A tyrosine on one strand of the target, putative nitrilotriacetate monooxygenase component B from Alphaproteobacteria, meets both helix 3 and helix 4 of a 93-residue minibinder. Nearby strands offer hydrophobic side chains, bordered by polar loops.

Target: MNKHPDFDREGECDFSKNLRQALRGTVVNVALLTTRDHSGGFHGLAVTTAVPFSTHRPAIIVAVNNHASAFPAIRDSGYFCLNQITTNDIDLLDRFCRSDKRASRFTSDRWVEGMHGLPYLAGATTCFFCDVQQAYAHEDQTVFIGKIDGVRLGHRCPETPEDPLIWLNGGAAKLARREIA

Starting binder: GETIEERKRRLNRLLERIDPRNGSSYVSVLEKLRSELKAVSSSDSEQKELLKSFAVRVIFLAKPYFANRNGDDDDDDEDDDKFLDLLMEILSN

Computed backbone of the complex, before any changes:
Amino acid sequence: MNKHPDFDREGECDFSKNLRQALRGTVVNVALLTTRDHSGGFHGLAVTTAVPFSTHRPAIIVAVNNHASAFPAIRDSGYFCLNQITTNDIDLLDRFCRSDKRASRFTSDRWVEGMHGLPYLAGATTCFFCDVQQAYAHEDQTVFIGKIDGVRLGHRCPETPEDPLIWLNGGAAKLARREIA
Amino acid sequence: GETIEERKRRLNRLLERIDPRNGSSYVSVLEKLRSELKAVSSSDSEQKELLKSFAVRVIFLAKPYFANRNGDDDDDDEDDDKFLDLLMEILSN
């Protein structure tokens, strides 16, 4: 008979459940923010800071680190695409999070040119094509407010819905379980 | 007038009073920040940047509220429009 009162009290099982539940409260969706410079070069970065507004004035608010290699291209072109990605895109996310992989970010056939000449990810769940209306520098980041000029819905499979890509403490994560209120 | 540190403490208390389930509470804070920004001398860049930085903080405090909303509620649409208008006005100054 297993008599492990410390297990029930410390609850390595309960601790794991409580930890996962707490981390869900800090989890944010990850997107790839992509753009095109004046020379036709493609640039991008991973972001967790995008906030959509979809009512009468559809817009995306997003913060971009000023040191990101894509920052000058967004600032100077005034356009960006927000690509909402899934757990199927973890390999691509890794390329966008590592500067030593910058040259490989747009080499796959998953990238297509869309509105404003912007690269969009063909497999993204949603792509928002945005025209920057305002930019505000704050510390080491710039907040861009982009008007949504176009939306593309990606692939949908009713039988196998794609999981959102979730970012925790500098790493990619996946929802471990369906949440039941 | 009010020092930077005094204003920071007061603005932090203002943010603590936000009701996260009520869109108009975020709008009310932005209205306050706009009013204070208009009252600050145009040459006092430190006070202006402080007020703008708090507007940016309101964006990220409001993110869960706006991200979880259904776009079919007319009252939600009005708060969204006001929020965006106020934010653009504050950040452009």

All structures and binding outcomes here are computed, and none has been checked by experiment. Each variant is compared with the parent, meaning the best design so far.

We begin with binder Ser53 to Leu, in helix 3, where the serine grazes target His138. The model expects binding to hold. Leucine rests against His138, apparently adding little, so the parent keeps serine.

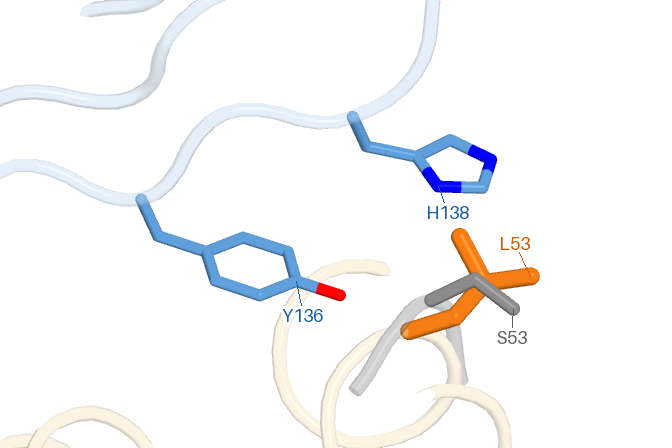
Ser53 to Leu, with the old side chain gray, the new one orange, and target Tyr136 and His138 blue. Here and below, any dashes link polar atoms that lie close in one sampled model; the text goes by what most predictions agree on, which may be fewer bonds.

Val56 to Ala shortens a helix 3 residue touching target Tyr136, His138 and Val143. With this replacement, predicted binding goes down. Alanine reaches only Tyr136, and the lost packing probably outweighs a new backbone hydrogen bond from binder Ser53 to that tyrosine.

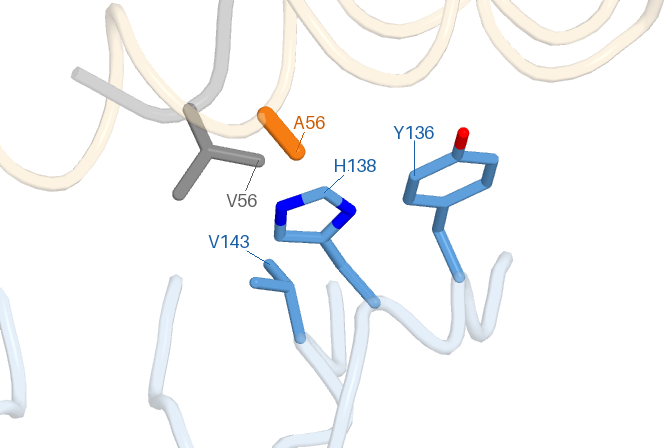
Val56 to Ala beside target Tyr136, His138 and Val143.

One variant combines Lys52 to Arg, Phe60 to Leu, Met88 to Glu and Ser92 to Asn. On the target, the lysine touches Tyr136, the phenylalanine Thr49 and Ala63, and the methionine Gln134 and Ile145; the serine brushes Gln134. The modelled interface is plausibly less stable. No reliable pose emerges; charge beside hydrophobic Ile145 is one possible cause.

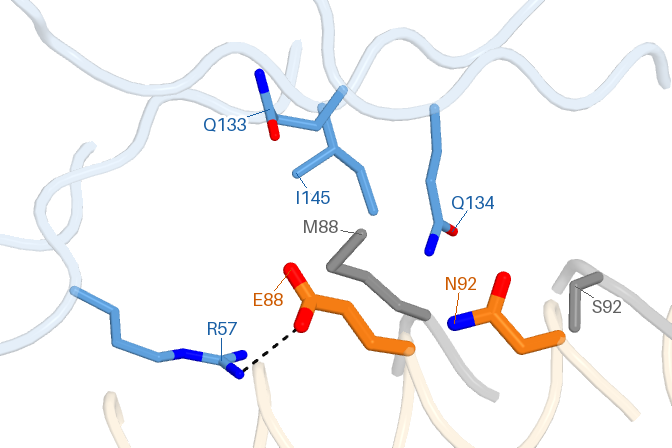
Met88 to Glu and Ser92 to Asn near target Arg57, Gln133, Gln134 and Ile145.

Phe66 to Ile replaces a helix 3 ring lying against target Phe53. Computed binding is essentially unaltered. Isoleucine touches target Val51 as well as Phe53, suggesting that an aliphatic group can serve here too. The parent keeps phenylalanine.

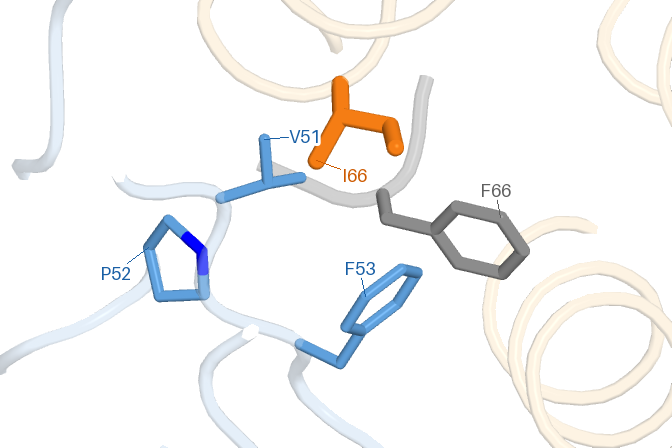
Phe66 to Ile beside target Val51, Pro52 and Phe53.

Lys63 to Met changes a helix 3 residue that touches target Val51 and hydrogen-bonds to the backbone of target Thr48. This is expected to improve binding. The pose shifts, and methionine settles among target Thr49, Val51, Ile61 and Val62, while binder Arg57 and Phe60 reach target His138. An uncharged, flexible chain likely suits this largely hydrophobic patch. The variant becomes the parent.

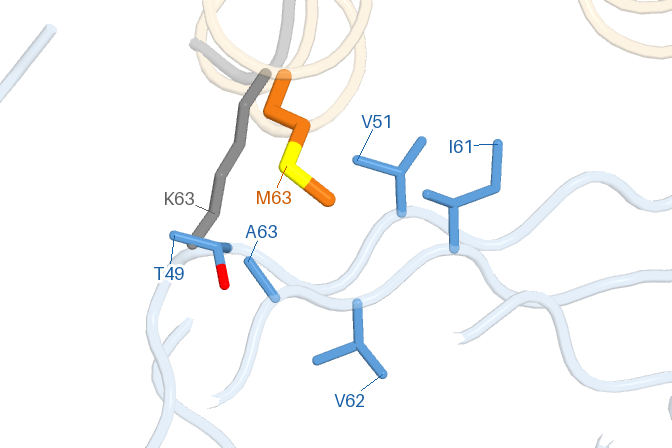
Lys63 to Met, with the old binder laid onto the new pose, near target Thr49, Val51, Ile61 and Val62.

Next come Val56 to Leu, Ile59 to Val, Met88 to Tyr and Leu91 to Lys. The old residues touch, respectively, target His138, Val143, Gln134 with Ile145, and Tyr136. Predicted binding is greatly diminished. The model cannot place the binder reliably; crowding or the new charge may contribute, but neither is isolated.

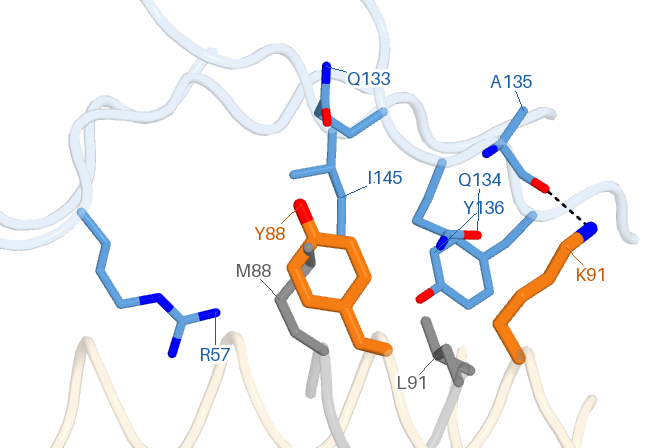
Met88 to Tyr and Leu91 to Lys near target Gln134, Tyr136 and Ile145.

Consider Arg57 to Glu, Asp77 to Glu, Asp79 to Val and Leu91 to Phe in the binder. The arginine touches target His138, Asp77 grazes target Thr55, Asp79 has no lasting contact, and Leu91 meets target Tyr136 through packing and a backbone hydrogen bond. The model expects binding to rise. Phe91 spans target Tyr136 and Ile145, and binder Glu49 gains a hydrogen bond to the tyrosine, while the other new residues make little or no contact. The larger ring may help, though credit belongs to the group. All four enter the parent.

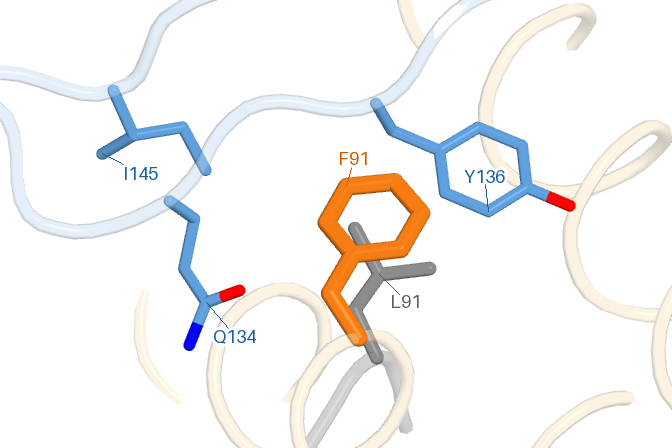
Leu91 to Phe beside target Gln134, Tyr136 and Ile145.

Now take Glu49 to Phe, Asn68 to Tyr, Asp85 to Trp and Phe91 to His. Glu49 and Phe91 engage target Tyr136, Asp85 forms a salt bridge with target Arg57, and Asn68 has no regular partner. If you make these replacements, predicted binding drops sharply. The pose is uncertain, but losing both acidic groups plausibly costs their polar bonds.

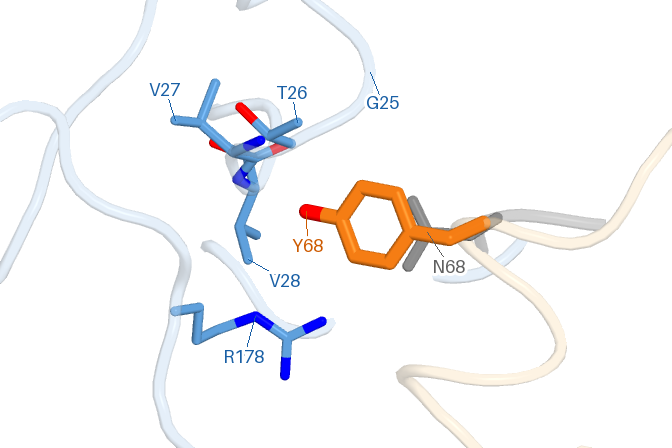
Asn68 to Tyr, laid onto the parent's pose, near target Gly25, Thr26, Val27, Val28 and Arg178.

Met88 to Thr shortens a helix 4 residue lying across target Gln133, Gln134 and Ile145. The predicted interface is plausibly less stable. Threonine only skims target Gln134 and Tyr136, and binder Glu49 and Lys52 each lose a contact with that tyrosine. Reach seems to matter here.

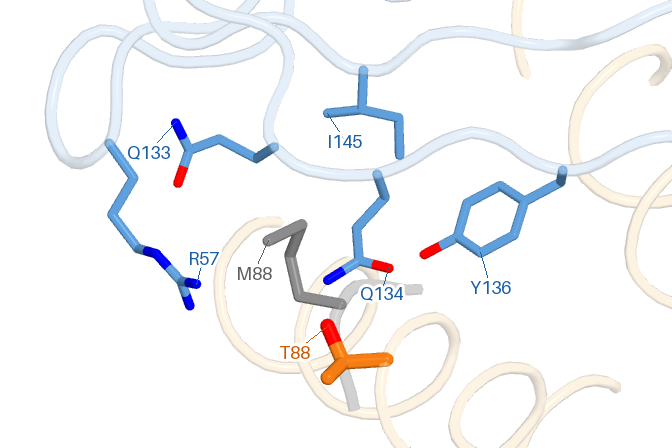
Met88 to Thr near target Gln133, Gln134, Tyr136 and Ile145.

Glu49 to Val, Val56 to His, Met63 to Tyr and Pro64 to Gln all alter helix 3. On the target, the glutamate bonds to Tyr136, the valine touches Tyr136 and His138, and the methionine Thr49 and Val51; the proline has no stable contact. The computation gives much weaker binding. No dependable pose results, perhaps because bulky rings crowd the interface.

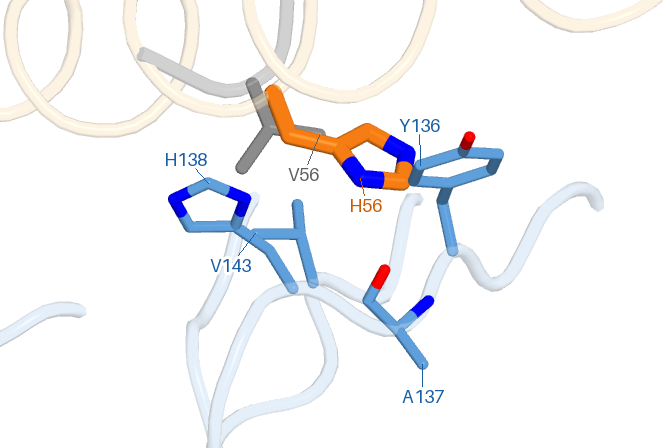
Val56 to His, laid onto the parent's pose, near target Tyr136, His138 and Val143.

Another variant joins Met63 to Ile, Pro64 to Met, Arg69 to Lys and Asp81 to Glu. Met63 touches target Thr49 and Val51, Pro64 lacks a partner, loop residue Arg69 brushes target Pro52 and Phe53, and Asp81 hydrogen-bonds to target Thr55. These replacements are expected to weaken binding greatly. Ile63 keeps both partners, Met64 reaches target Leu23, Thr26 and Val28, and Lys69 disengages. Glu81 touches target Thr55 and His56 without the hydrogen bond, and binder Asp80 leaves Thr55. These contacts do not explain so large a loss.

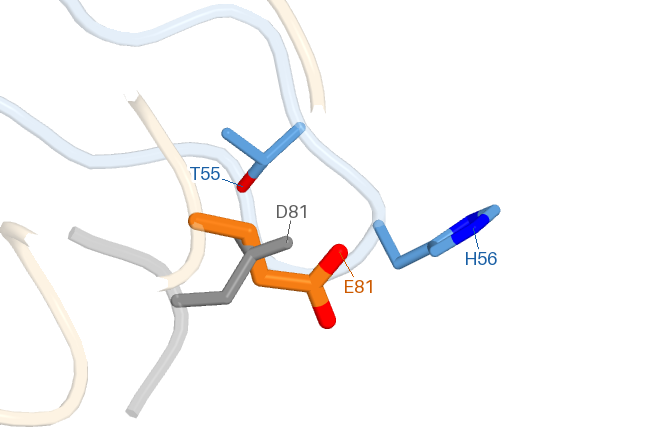
Asp81 to Glu beside target Thr55 and His56.

Phe60 to Leu, Met63 to Gly, Asp81 to Pro and Asp85 to Glu alter residues contacting, respectively, target Ala63, Thr49 with Val51, Thr55, and Arg57. Modelled binding is severely diminished, with no trustworthy pose. Glycine removes a packing side chain and proline may distort helix 4, though their effects cannot be separated from the rest.

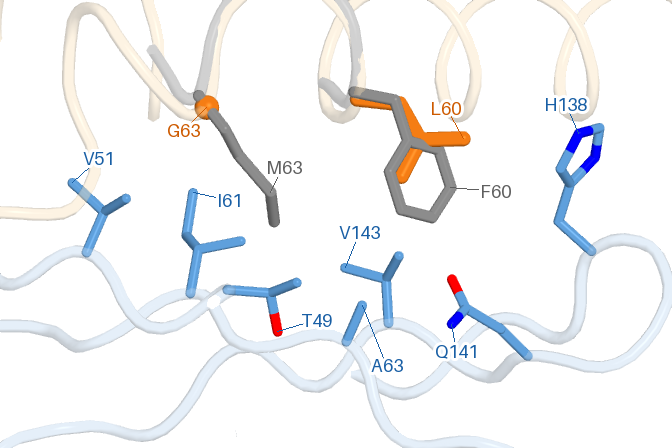
Phe60 to Leu and Met63 to Gly, laid onto the parent's pose, near target Thr49, Val51, Ala63 and His138.

We return to Val56 to Ala, in a parent whose valine touches target Tyr136 and His138. The model expects binding to rise. Alanine retains both partners, and binder Ser53 again gains its backbone hydrogen bond to the tyrosine. Earlier that bond came with lost packing; the shifted pose apparently avoids this cost. Ala56 joins the parent.

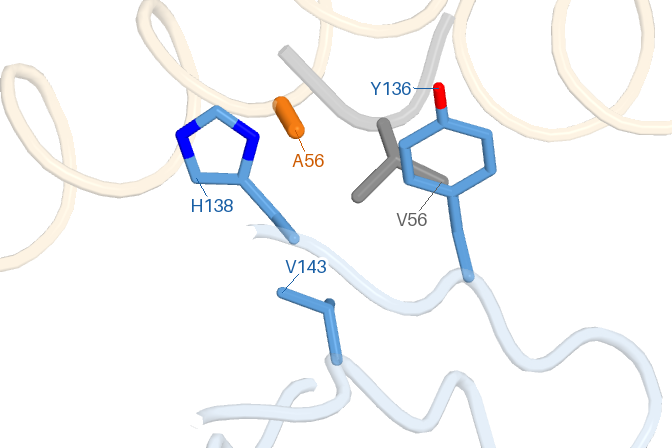
Val56 to Ala beside target Tyr136, His138 and Val143.

Ser53 to Glu comes with Glu77 to Met, Asp80 to Ala and Leu87 to Gly. On the target, the serine bonds to Tyr136, the glutamate grazes Thr55, the aspartate touches Phe53 and Thr55, and the leucine skims Ile61 and Ile145. With these replacements, predicted binding goes far down. The binder's placement is unresolved; glycine destabilizing helix 4 is one possibility.

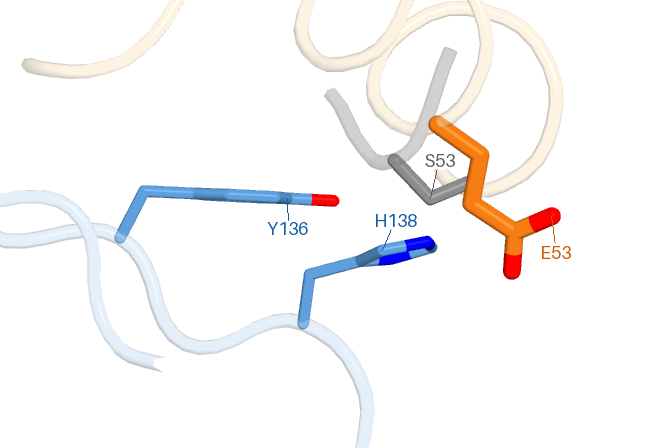
Ser53 to Glu beside target Tyr136 and His138.

Asp81 to Leu replaces a helix 4 residue hydrogen-bonded to target Thr55 and His56. The modelled interface is plausibly as stable as before. Leucine still rests on Thr55, so those bonds seem dispensable. The parent keeps aspartate.

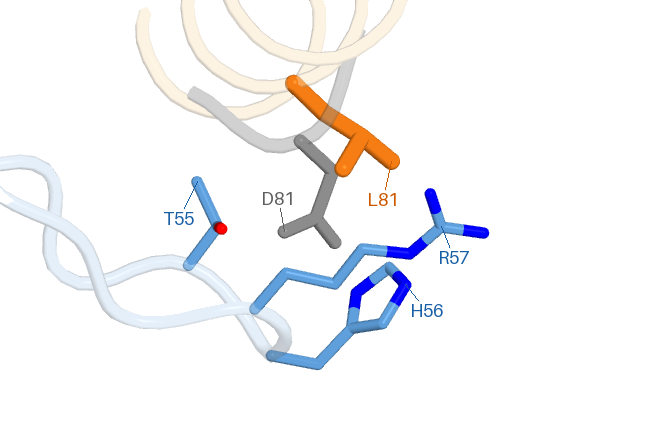
Asp81 to Leu beside target Thr55, His56 and Arg57.

Asp85 to Glu lengthens the helix 4 acid paired with target Arg57. Computed binding is weaker. The salt bridge disappears, as does the contact of binder Met88 with that arginine. Since charge is conserved, geometry is the likely problem.

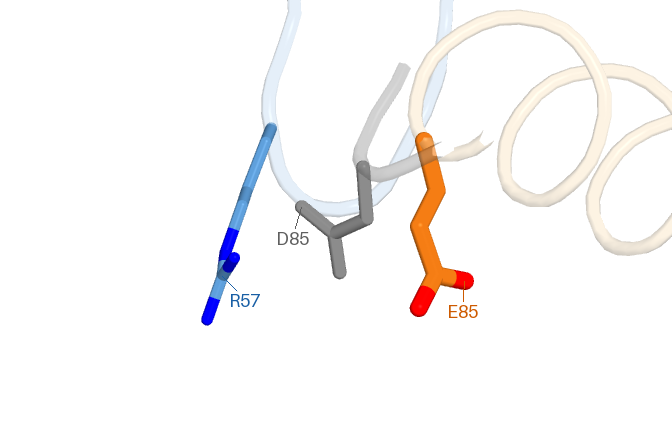
Asp85 to Glu beside target Arg57.

Tyr26 to Ile changes a helix 2 residue with no persistent target contact. This is expected to weaken binding greatly. Isoleucine also stays clear, and minor contact changes elsewhere do not explain the loss. The tyrosine may support the binder's own fold.

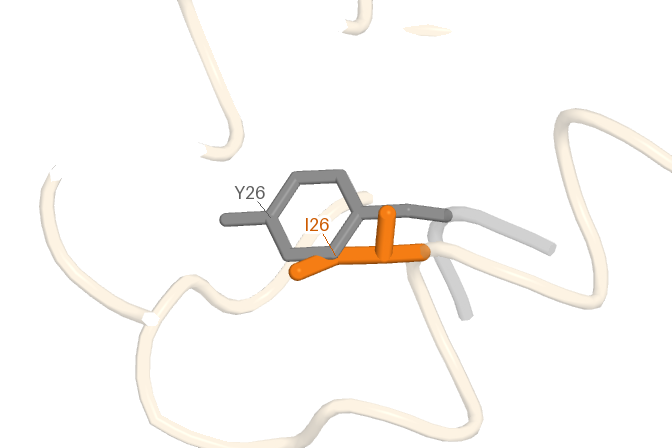
Tyr26 to Ile, with no target residue close enough to draw.

Ser92 to Asn enlarges a helix 4 residue that brushes target Gln134. Predicted binding is diminished. Asparagine hydrogen-bonds to Gln134, but binder Glu49 loses its backbone bond to target Tyr136, and binder Ile59 leaves target Val143. These losses may outweigh the local gain.

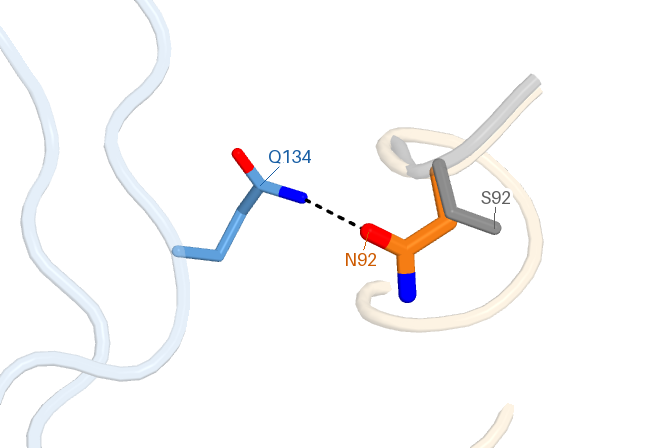
Ser92 to Asn beside target Gln134.

The best design carries Val56 to Ala, Arg57 to Glu, Lys63 to Met, Asp77 to Glu, Asp79 to Val and Leu91 to Phe. Its interface is confidently modelled, and its predicted binding is far better than the starting binder's.

Final binder: GETIEERKRRLNRLLERIDPRNGSSYVSVLEKLRSELKAVSSSDSEQKELLKSFAAEVIFLAMPYFANRNGDDDDDEEVDDKFLDLLMEIFSN

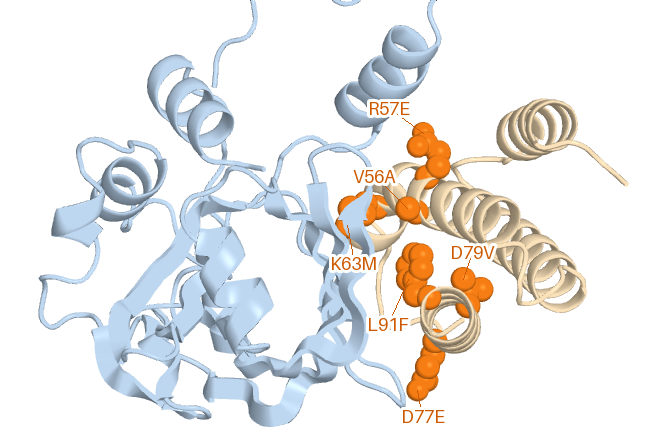
The final complex, with the target pale blue, the binder pale orange, and side chains that differ from the start as orange spheres.

The predictions favor a binder that surrounds target Tyr136, using hydrogen bonds from Glu49 and the Ser53 backbone and packing from Lys52, Ala56 and Phe91. Alanine is favored at binder position 56 only in the later parent, where it still reaches target His138. The target's strands suit hydrophobic partners: Ile59 and Phe60, flexible Met63, phenylalanine or isoleucine at binder position 66, and the long Met88. At the polar loop, the short Asp85 suits target Arg57, while binder position 81 accepts aspartate or leucine.

Within the binder, the predictions discourage lysine at 63, glutamate at 85, threonine at 88, asparagine at 92, and isoleucine in place of Tyr26, even though that residue lies outside the interface.